# Changing a nanobody against an arginase family protein

The target is an arginase family protein from Pseudomonadota.

Target sequence: MERNAGQYCLSDLEPFSWLSQRWGDCFGILWIDTHPDVMTPKEYENAHAHVLGALMGSGDPELTQRVNQPVPASRIFIAGIHSPNDYERDFIAAHNIRIASPEQVQLKQSGIAEWIKREGITHLAVHFDLDALDYHKFRAVMFARSDKDAPSWDGVAKGKLELDDVVNIISEAESVADIVGLGITEHLPWDAINLRDMLAKLPLFRN

Starting nanobody, numbered sequentially along the chain: DVQLQASGGGSVQAGGSLRLSCVASQNISSFKAVGWYRQVPGSQRERVALIFRGFIVYAGSVEGRFTISRDNAKNSIYLQMNNLKPEDSAVYYCRAISSDSYWGQGTQVTVSS

The two are predicted to dock like this:
């Protein structure tokens, strides 16, 4: 099973809901993911696919009742999305959610800083799903000799971003807003020490 | 701790002008953002104008009519409100954001038709 409702239900839902309540209209979310996670329980029982929708006040009442201050679509930015299914595409269009394709992120033409300024976002939370990365490039660079091969990417949307692309868009956002939350999610087993050591080289994690 | 004192509200005819002032107890140059909000009874408080990192944002309903500014030397935040309309009637609150969010007590603006 590539997704686990218990694992993803708790990763960002409660922390980002708390930040939204604390910062109100000054709070926005950068969602780095191949998928927008806006499905409802009627389409998927897996709560992992519902988290962003729930943070916006949409979907299963059991999840949305935990979100005291829903984040409006104008303060959501999705980066790395490609090949959305029909439901995802319709949801993005209906709510006019800002997106940046992998190509726009790679060319540093995402519009992230302009969005932050226009919406008056001073405090930004970042959701970073490792599925947004090109798995083969990321694995080849970071884990040239890992223990055992991770499960295949079969049946999972293939990300196109490189880690430097993600570092660059987060750094661009940080130049105009305070990053106050960072949720990193994955459905593949990672060597947590190697991943942590690599991430510690990023501006967001150096201490 | 930060205290904010808002003033300058009052009654004015439609088409008139008012200037709101908000004085901070601490140096406002240390704040990440400063702004003005308003609230009509029975509604949530809404953002009218915000300055952060040198950028200014306005609510669409007031753009072109209202101007936010700050004077760091006087620890003051201002809202110049021109061409006032009855729908601008509300209690106006100043806000300052640093490690936490601080609010003024509010000043009433009433615009008669």

All structures and effects described here are computed, not measured by experiment.

## Phe52Met+Arg53Ile+Ile97Ala

With Phe52Met+Arg53Ile+Ile97Ala, predicted binding comes out far weaker than for the starting nanobody. In CDR2, the original Phe52 rests against the target's Lys117, Gly120, Ile121 and Thr122. Arg53 forms a salt bridge with target Asp178 and hydrogen bonds to the backbone of Glu174, Ser175 and Ala177, while Ile97 in CDR3 lies against target Trp23.

The mutant cannot be placed reliably on the target. Isoleucine has none of arginine's polar chemistry, but the three changes cannot be judged separately. The starting nanobody remains the working design, the best so far and the basis for the next mutant.

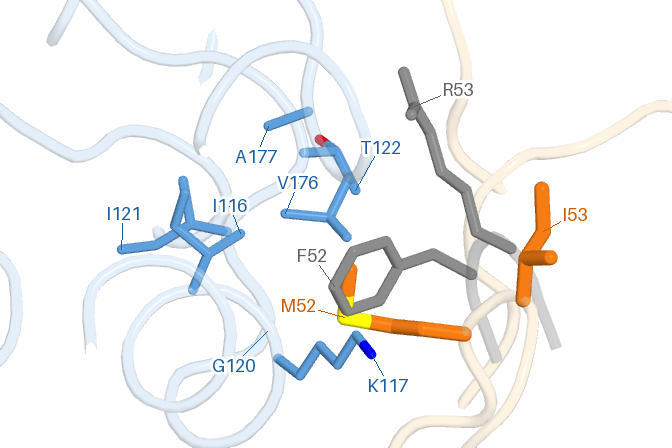
Phe52Met and Arg53Ile near target Lys117, Thr122 and Val176, with old side chains gray, new ones orange and target residues blue. In every panel, a dashed line is a polar contact in that particular model; the text goes by what most predictions agree on, which may be fewer bonds.

## Lys32Arg

Swapped into the working design, Lys32Arg leaves predicted binding about the same. Lys32 in CDR1 lies against the target's Asp178 and forms a salt bridge with it, and arginine does likewise. Either positive side chain seems to serve, so lysine stays.

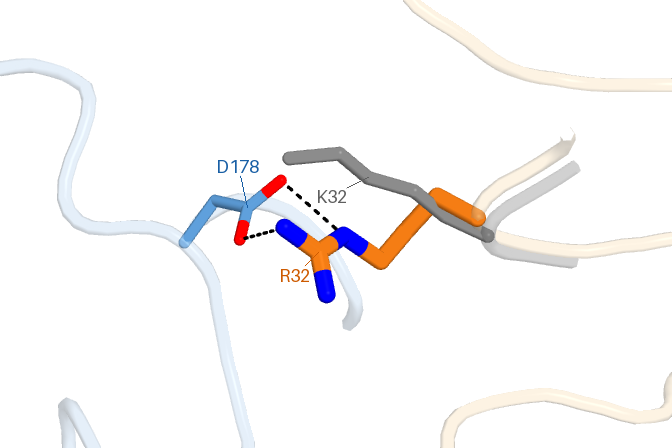
Lys32Arg beside target Asp178.

## Ala33Tyr+Leu50Gln+Arg53Met

With Ala33Tyr+Leu50Gln+Arg53Met in place, the modelled binder underperforms the working design. Ala33 in CDR1 and Leu50 in CDR2 only graze the target's Thr122, with Leu50 also near Cys26 and Gly120. The mutant has no dependable bound structure. Added bulk at 33, a polar group at 50 or the loss of Arg53's charge could each contribute, and none of the changes is kept.

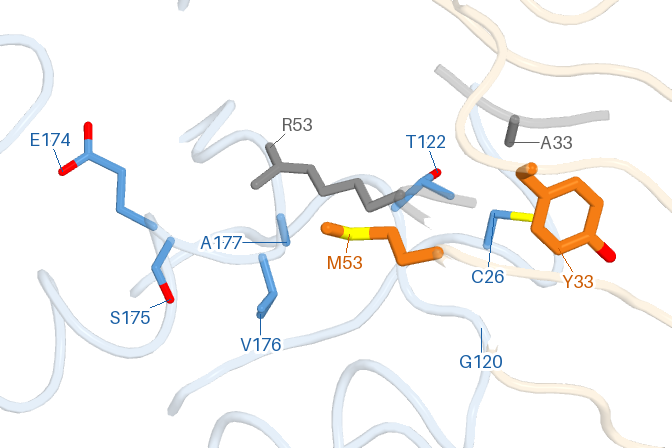
Arg53Met and Ala33Tyr with target Cys26, Thr122 and Glu174 to Ala177.

## Phe55Leu+Val57Lys+Asp100Asn

By the model's reckoning, Phe55Leu+Val57Lys+Asp100Asn gives a far weaker binder than the working design. Phe55 in CDR2 sits against the target's Lys117 and Val176. Nearby Val57 brushes target Lys117, Arg118 and Gly120, and Asp100 in CDR3 skims Arg22 and Trp23.

No convincing complex emerges. The mutant loses an aromatic ring and becomes more positive near basic target residues, either of which might be costly. It is set aside.

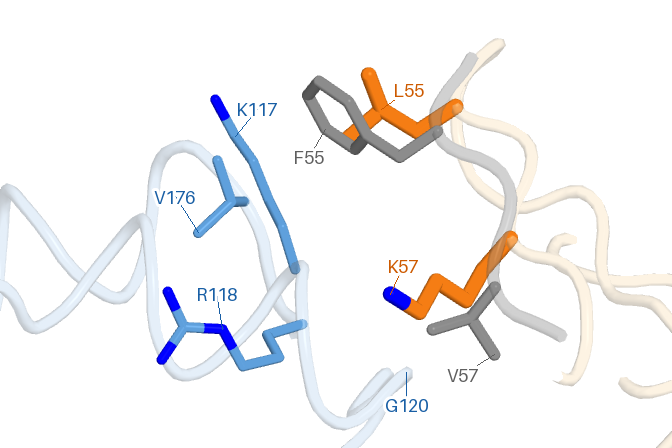
Val57Lys and Phe55Leu near target Lys117, Arg118, Gly120 and Val176.

## Phe55Tyr

With Phe55Tyr, computed binding comes out stronger than for the working design. Tyrosine keeps the ring against the target's Lys117 and Val176 and adds a hydroxyl, which may suit a site where nonpolar surface borders polar groups. Elsewhere, the binder's Phe52 gains contact with target Ala177, while Lys32 loses its close fit against Asp178. These small shifts do not clearly explain the gain. Tyr55 joins the working design.

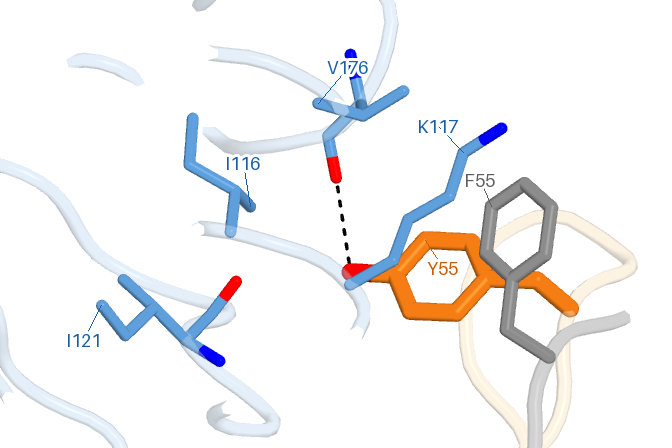
Phe55Tyr among target Ile116, Lys117, Ile121 and Val176.

## Phe52Ile+Tyr55Asp+Val57Pro

Introduced together, Phe52Ile+Tyr55Asp+Val57Pro severely impair predicted binding. In the working design, Phe52 meets the target's Thr122 and Ala177, Tyr55 meets Lys117 and Val176, and Val57 meets Gly120. The model finds no trustworthy placement for the mutant. Two rings disappear at once and proline restricts the backbone, so CDR2 may no longer match this surface. The changes are dropped.

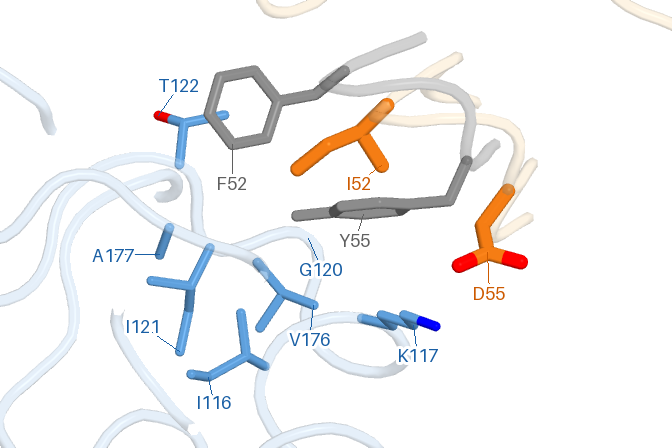
Phe52Ile and Tyr55Asp near target Lys117, Thr122, Val176 and Ala177.

## Phe52Leu

With Phe52Leu in place, the binder is predicted to fall far short of the working design. The flat ring against the target's Thr122 and Ala177 becomes a branched side chain, and the bound arrangement turns uncertain. Because this change comes alone, it suggests that hydrophobicity is not enough at 52 and that shape matters. Phe52 stays.

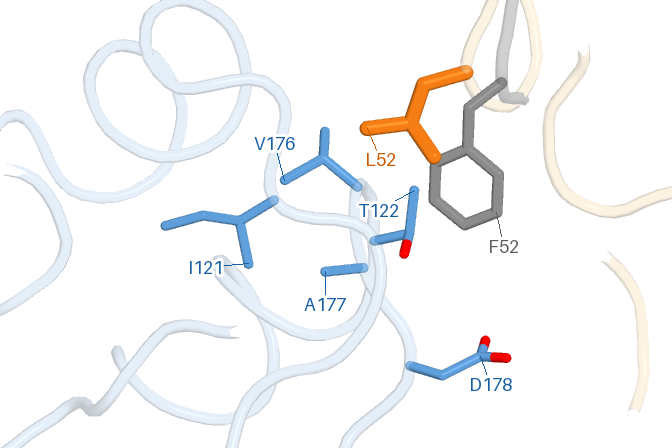
Phe52Leu near target Thr122, Val176 and Ala177.

## Ser101Asn

The model rates Ser101Asn a stronger binder than the working design. Ser101 in CDR3 has no lasting contact with the target, whereas asparagine hydrogen bonds to the backbone of target Arg22 and leans against Trp23. Its longer side chain probably brings a polar group within reach, with an amide able to donate to a backbone carbonyl. Asn101 is carried forward.

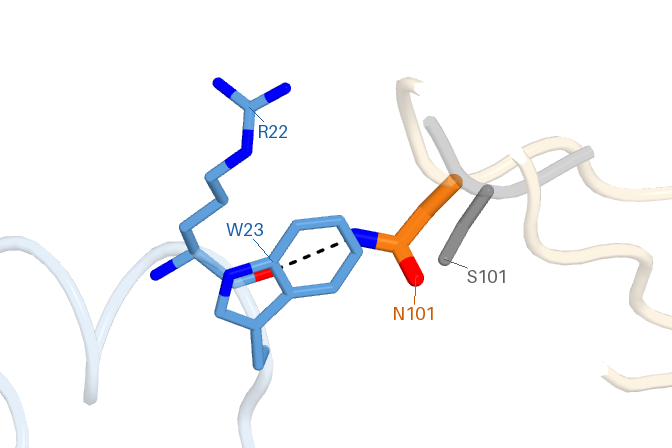
Ser101Asn beside target Arg22 and Trp23.

## Tyr55Leu+Arg95Val+Ser99Thr

With Tyr55Leu+Arg95Val+Ser99Thr, modelled binding comes out far weaker than for the working design. The changes remove the ring beside the target's Lys117 and Val176 and the charge that lets Arg95 in CDR3 form a salt bridge with target Asp25. They also add a branch at 99, where a backbone hydrogen bond links the binder to target Arg22.

The mutant's position on the target is unresolved. The lost ring and salt bridge are plausible causes, though neither is isolated, and the working design stands.

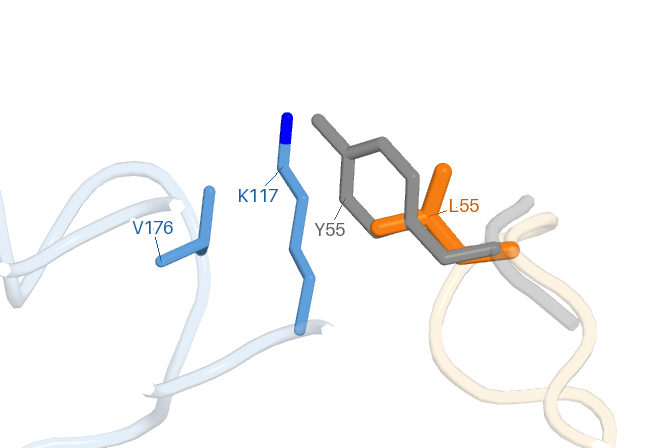
Tyr55Leu near target Lys117 and Val176, with the mutant laid onto the earlier design's pose.

## Asn101Asp

Swapped into the working design, Asn101Asp sharply impairs predicted binding. The hydrogen bond to the backbone of target Arg22 and the contact with Trp23 both vanish, although the binder's Lys32 settles back against target Asp178. Aspartate resembles asparagine in shape but cannot donate a hydrogen bond from its charged side chain, which probably matters in this design. Asn101 stays.

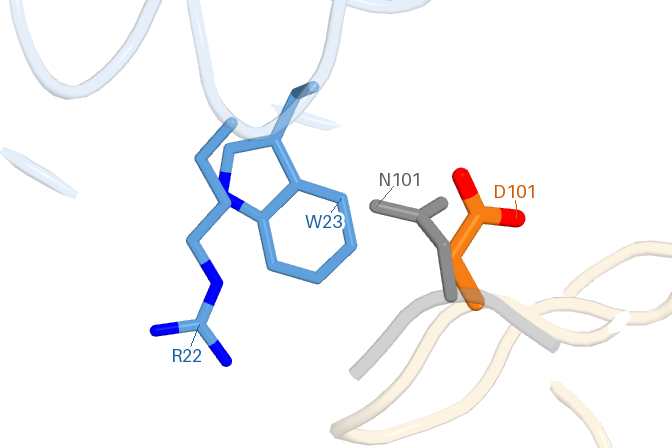
Asn101Asp beside target Arg22 and Trp23.

## Ala33Gly+Phe52Gly+Ser99Tyr

With Ala33Gly+Phe52Gly+Ser99Tyr in place, the binder is expected to outbind the working design. Tyr99 preserves the backbone hydrogen bond to the target's Arg22 and now also lies against that residue, as aromatic rings often do with arginine. Gly33 comes just within reach of target Thr122, while Gly52 gives up the contacts with Thr122 and Ala177.

Other binder residues shift too. Lys32 presses against target His123 and Asp178, and Leu50 against Cys26. Arg53 loses its hydrogen bond to target Ser175 and its close fit with Ala177, and Tyr55 leaves Val176.

The ring at 52 is thus dispensable in this combination, despite the result with leucine. The glycines may let the binder settle differently, but no single change can take the credit. All three enter the working design.

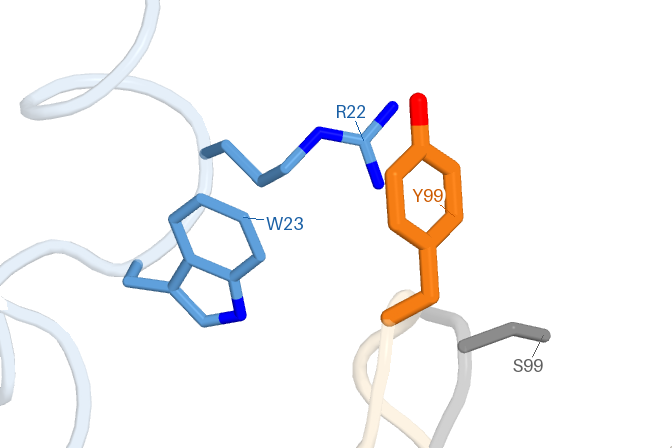
Ser99Tyr beside target Arg22 and Trp23.

## Arg53Ser+Val57Ile+Tyr99Leu

By the model's reckoning, the Arg53Ser+Val57Ile+Tyr99Leu mutant is a far weaker binder than the working design. Ser53 still touches the target's Val176 but loses the salt bridge with Asp178 and the hydrogen bonds to the backbone of Glu174 and Ala177. Leu99 keeps the backbone hydrogen bond to target Arg22 without the ring's snug contact, and the binder's Ser98 loses its backbone bond to target Trp23.

Ile57 fits more closely against target Gly120, and Ile97 reaches His123, but these gains apparently cannot offset the losses. The mutant is discarded.

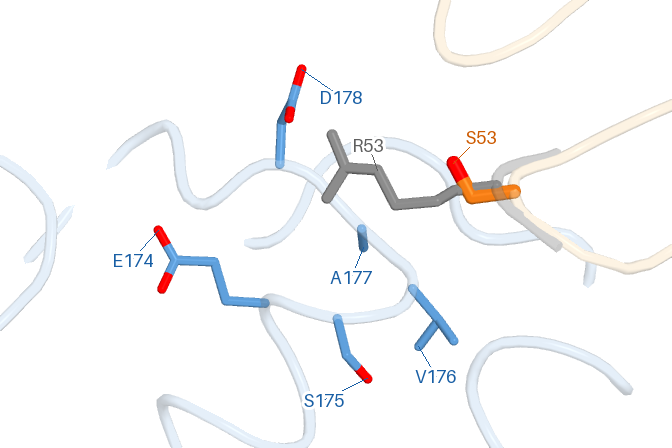
Arg53Ser beside target Glu174 to Asp178.

## Leu50Val

With Leu50Val, predicted binding comes out far weaker than for the working design. Leu50 now nestles against the target's Cys26 and Gly120, and with valine no credible complex forms in the model. Valine is shorter and branches closer to the backbone, so it probably cannot fill the same space. Leu50 is retained.

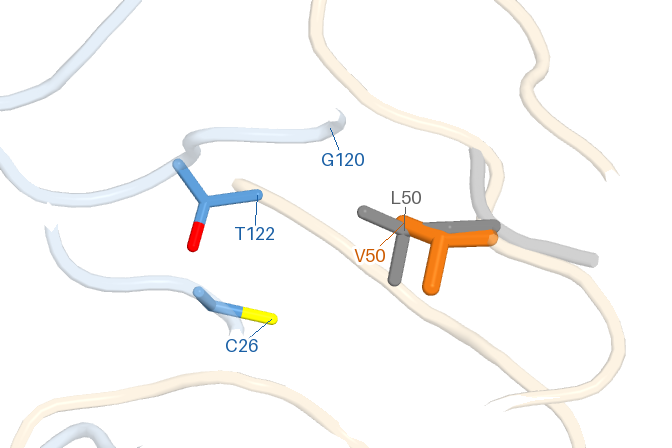
Leu50Val near target Cys26, Gly120 and Thr122.

## Arg53Lys+Ser98Gly+Asn101Asp

Made together, Arg53Lys+Ser98Gly+Asn101Asp leave computed binding about unchanged. Lys53 keeps the hydrogen bond to the target's Glu174 backbone and the contacts with Ser175 and Val176, but not the bond to Ala177 or the salt bridge with Asp178. Gly98 loses the backbone hydrogen bonds to target Trp23 and His123, and Asp101 only grazes Arg22.

The contacts do not explain this tolerance, especially since Asn101Asp alone was so costly earlier. The effect of a change evidently can depend on the surrounding sequence. The working design stays as it is.

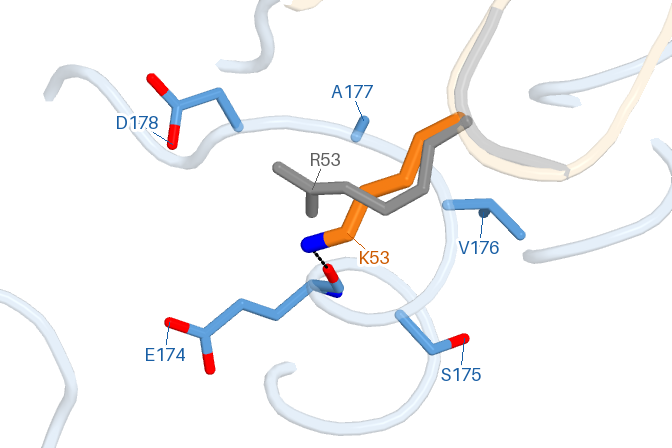
Arg53Lys beside target Glu174 to Asp178.

## Tyr55His

With Tyr55His in place, the modelled binder underperforms the working design. Tyr55 at this stage lies against the target's Lys117 and Gly120 and hydrogen bonds to the backbone of Ile121. Histidine keeps only the Lys117 contact, probably because its smaller ring lacks the reach. Contacts elsewhere are reshuffled, with the binder's Ile97 and Asn101 meeting target Trp23 while Ser98 loses its bond there. Tyr55 stays.

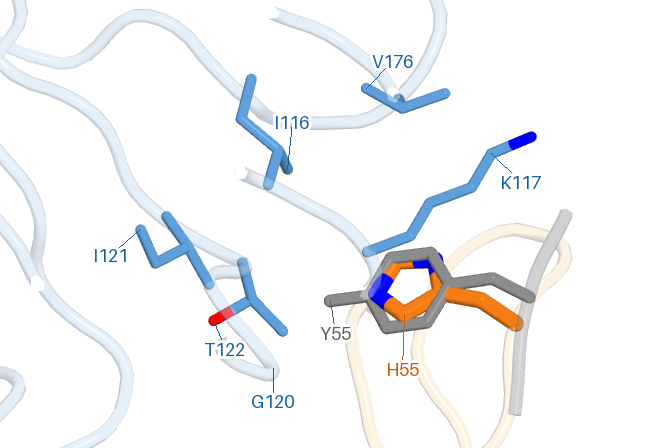
Tyr55His near target Lys117, Gly120 and Ile121.

## The resulting design

The best design overall carries Ala33Gly+Phe52Gly+Phe55Tyr+Ser99Tyr+Ser101Asn. It is predicted to bind far better than the starting nanobody, with a confidently modelled interface.

Final sequence: DVQLQASGGGSVQAGGSLRLSCVASQNISSFKGVGWYRQVPGSQRERVALIGRGYIVYAGSVEGRFTISRDNAKNSIYLQMNNLKPEDSAVYYCRAISYDNYWGQGTQVTVSS

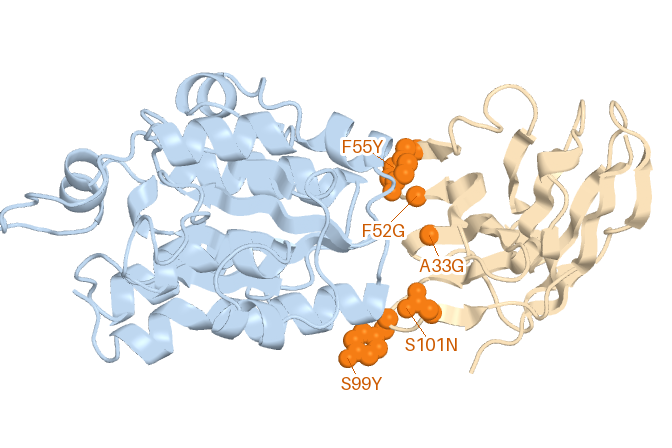
The final complex, with the target pale blue, the binder pale orange and side chains that differ from the start as orange spheres.

## What this target wants from a binder

The predictions favor positive side chains facing the target's exposed aspartates. The binder's Arg95 and framework Arg47 form salt bridges with Asp25, which also takes a hydrogen bond from framework Tyr37, though positions 37 and 47 were never varied. Target Asp178 pairs with the binder's Lys32, where arginine also serves, and with Arg53. Position 53 seems to need a long, positive hydrogen bond donor: lysine is tolerated in one combination, while every mutant with a neutral residue there fares worse, always alongside other changes.

Along the target's Lys117 to Ile121, the model prefers tyrosine at binder position 55 to phenylalanine or histidine, and it wants leucine's reach at 50, between target Gly120 and Cys26. Around target Arg22 and Trp23, it favors CDR3 backbone hydrogen bonds, a neutral amide at 101, and Asp100 in a salt bridge with Arg22. Tyrosine at 99 and glycines at 33 and 52 are supported only as a set.

The predictions argue against shortening Leu50, removing the charge at 53 or 95, and placing leucine or similar aliphatic side chains at 52 or 55. Aspartate at 101 is risky, being tolerated only in combination.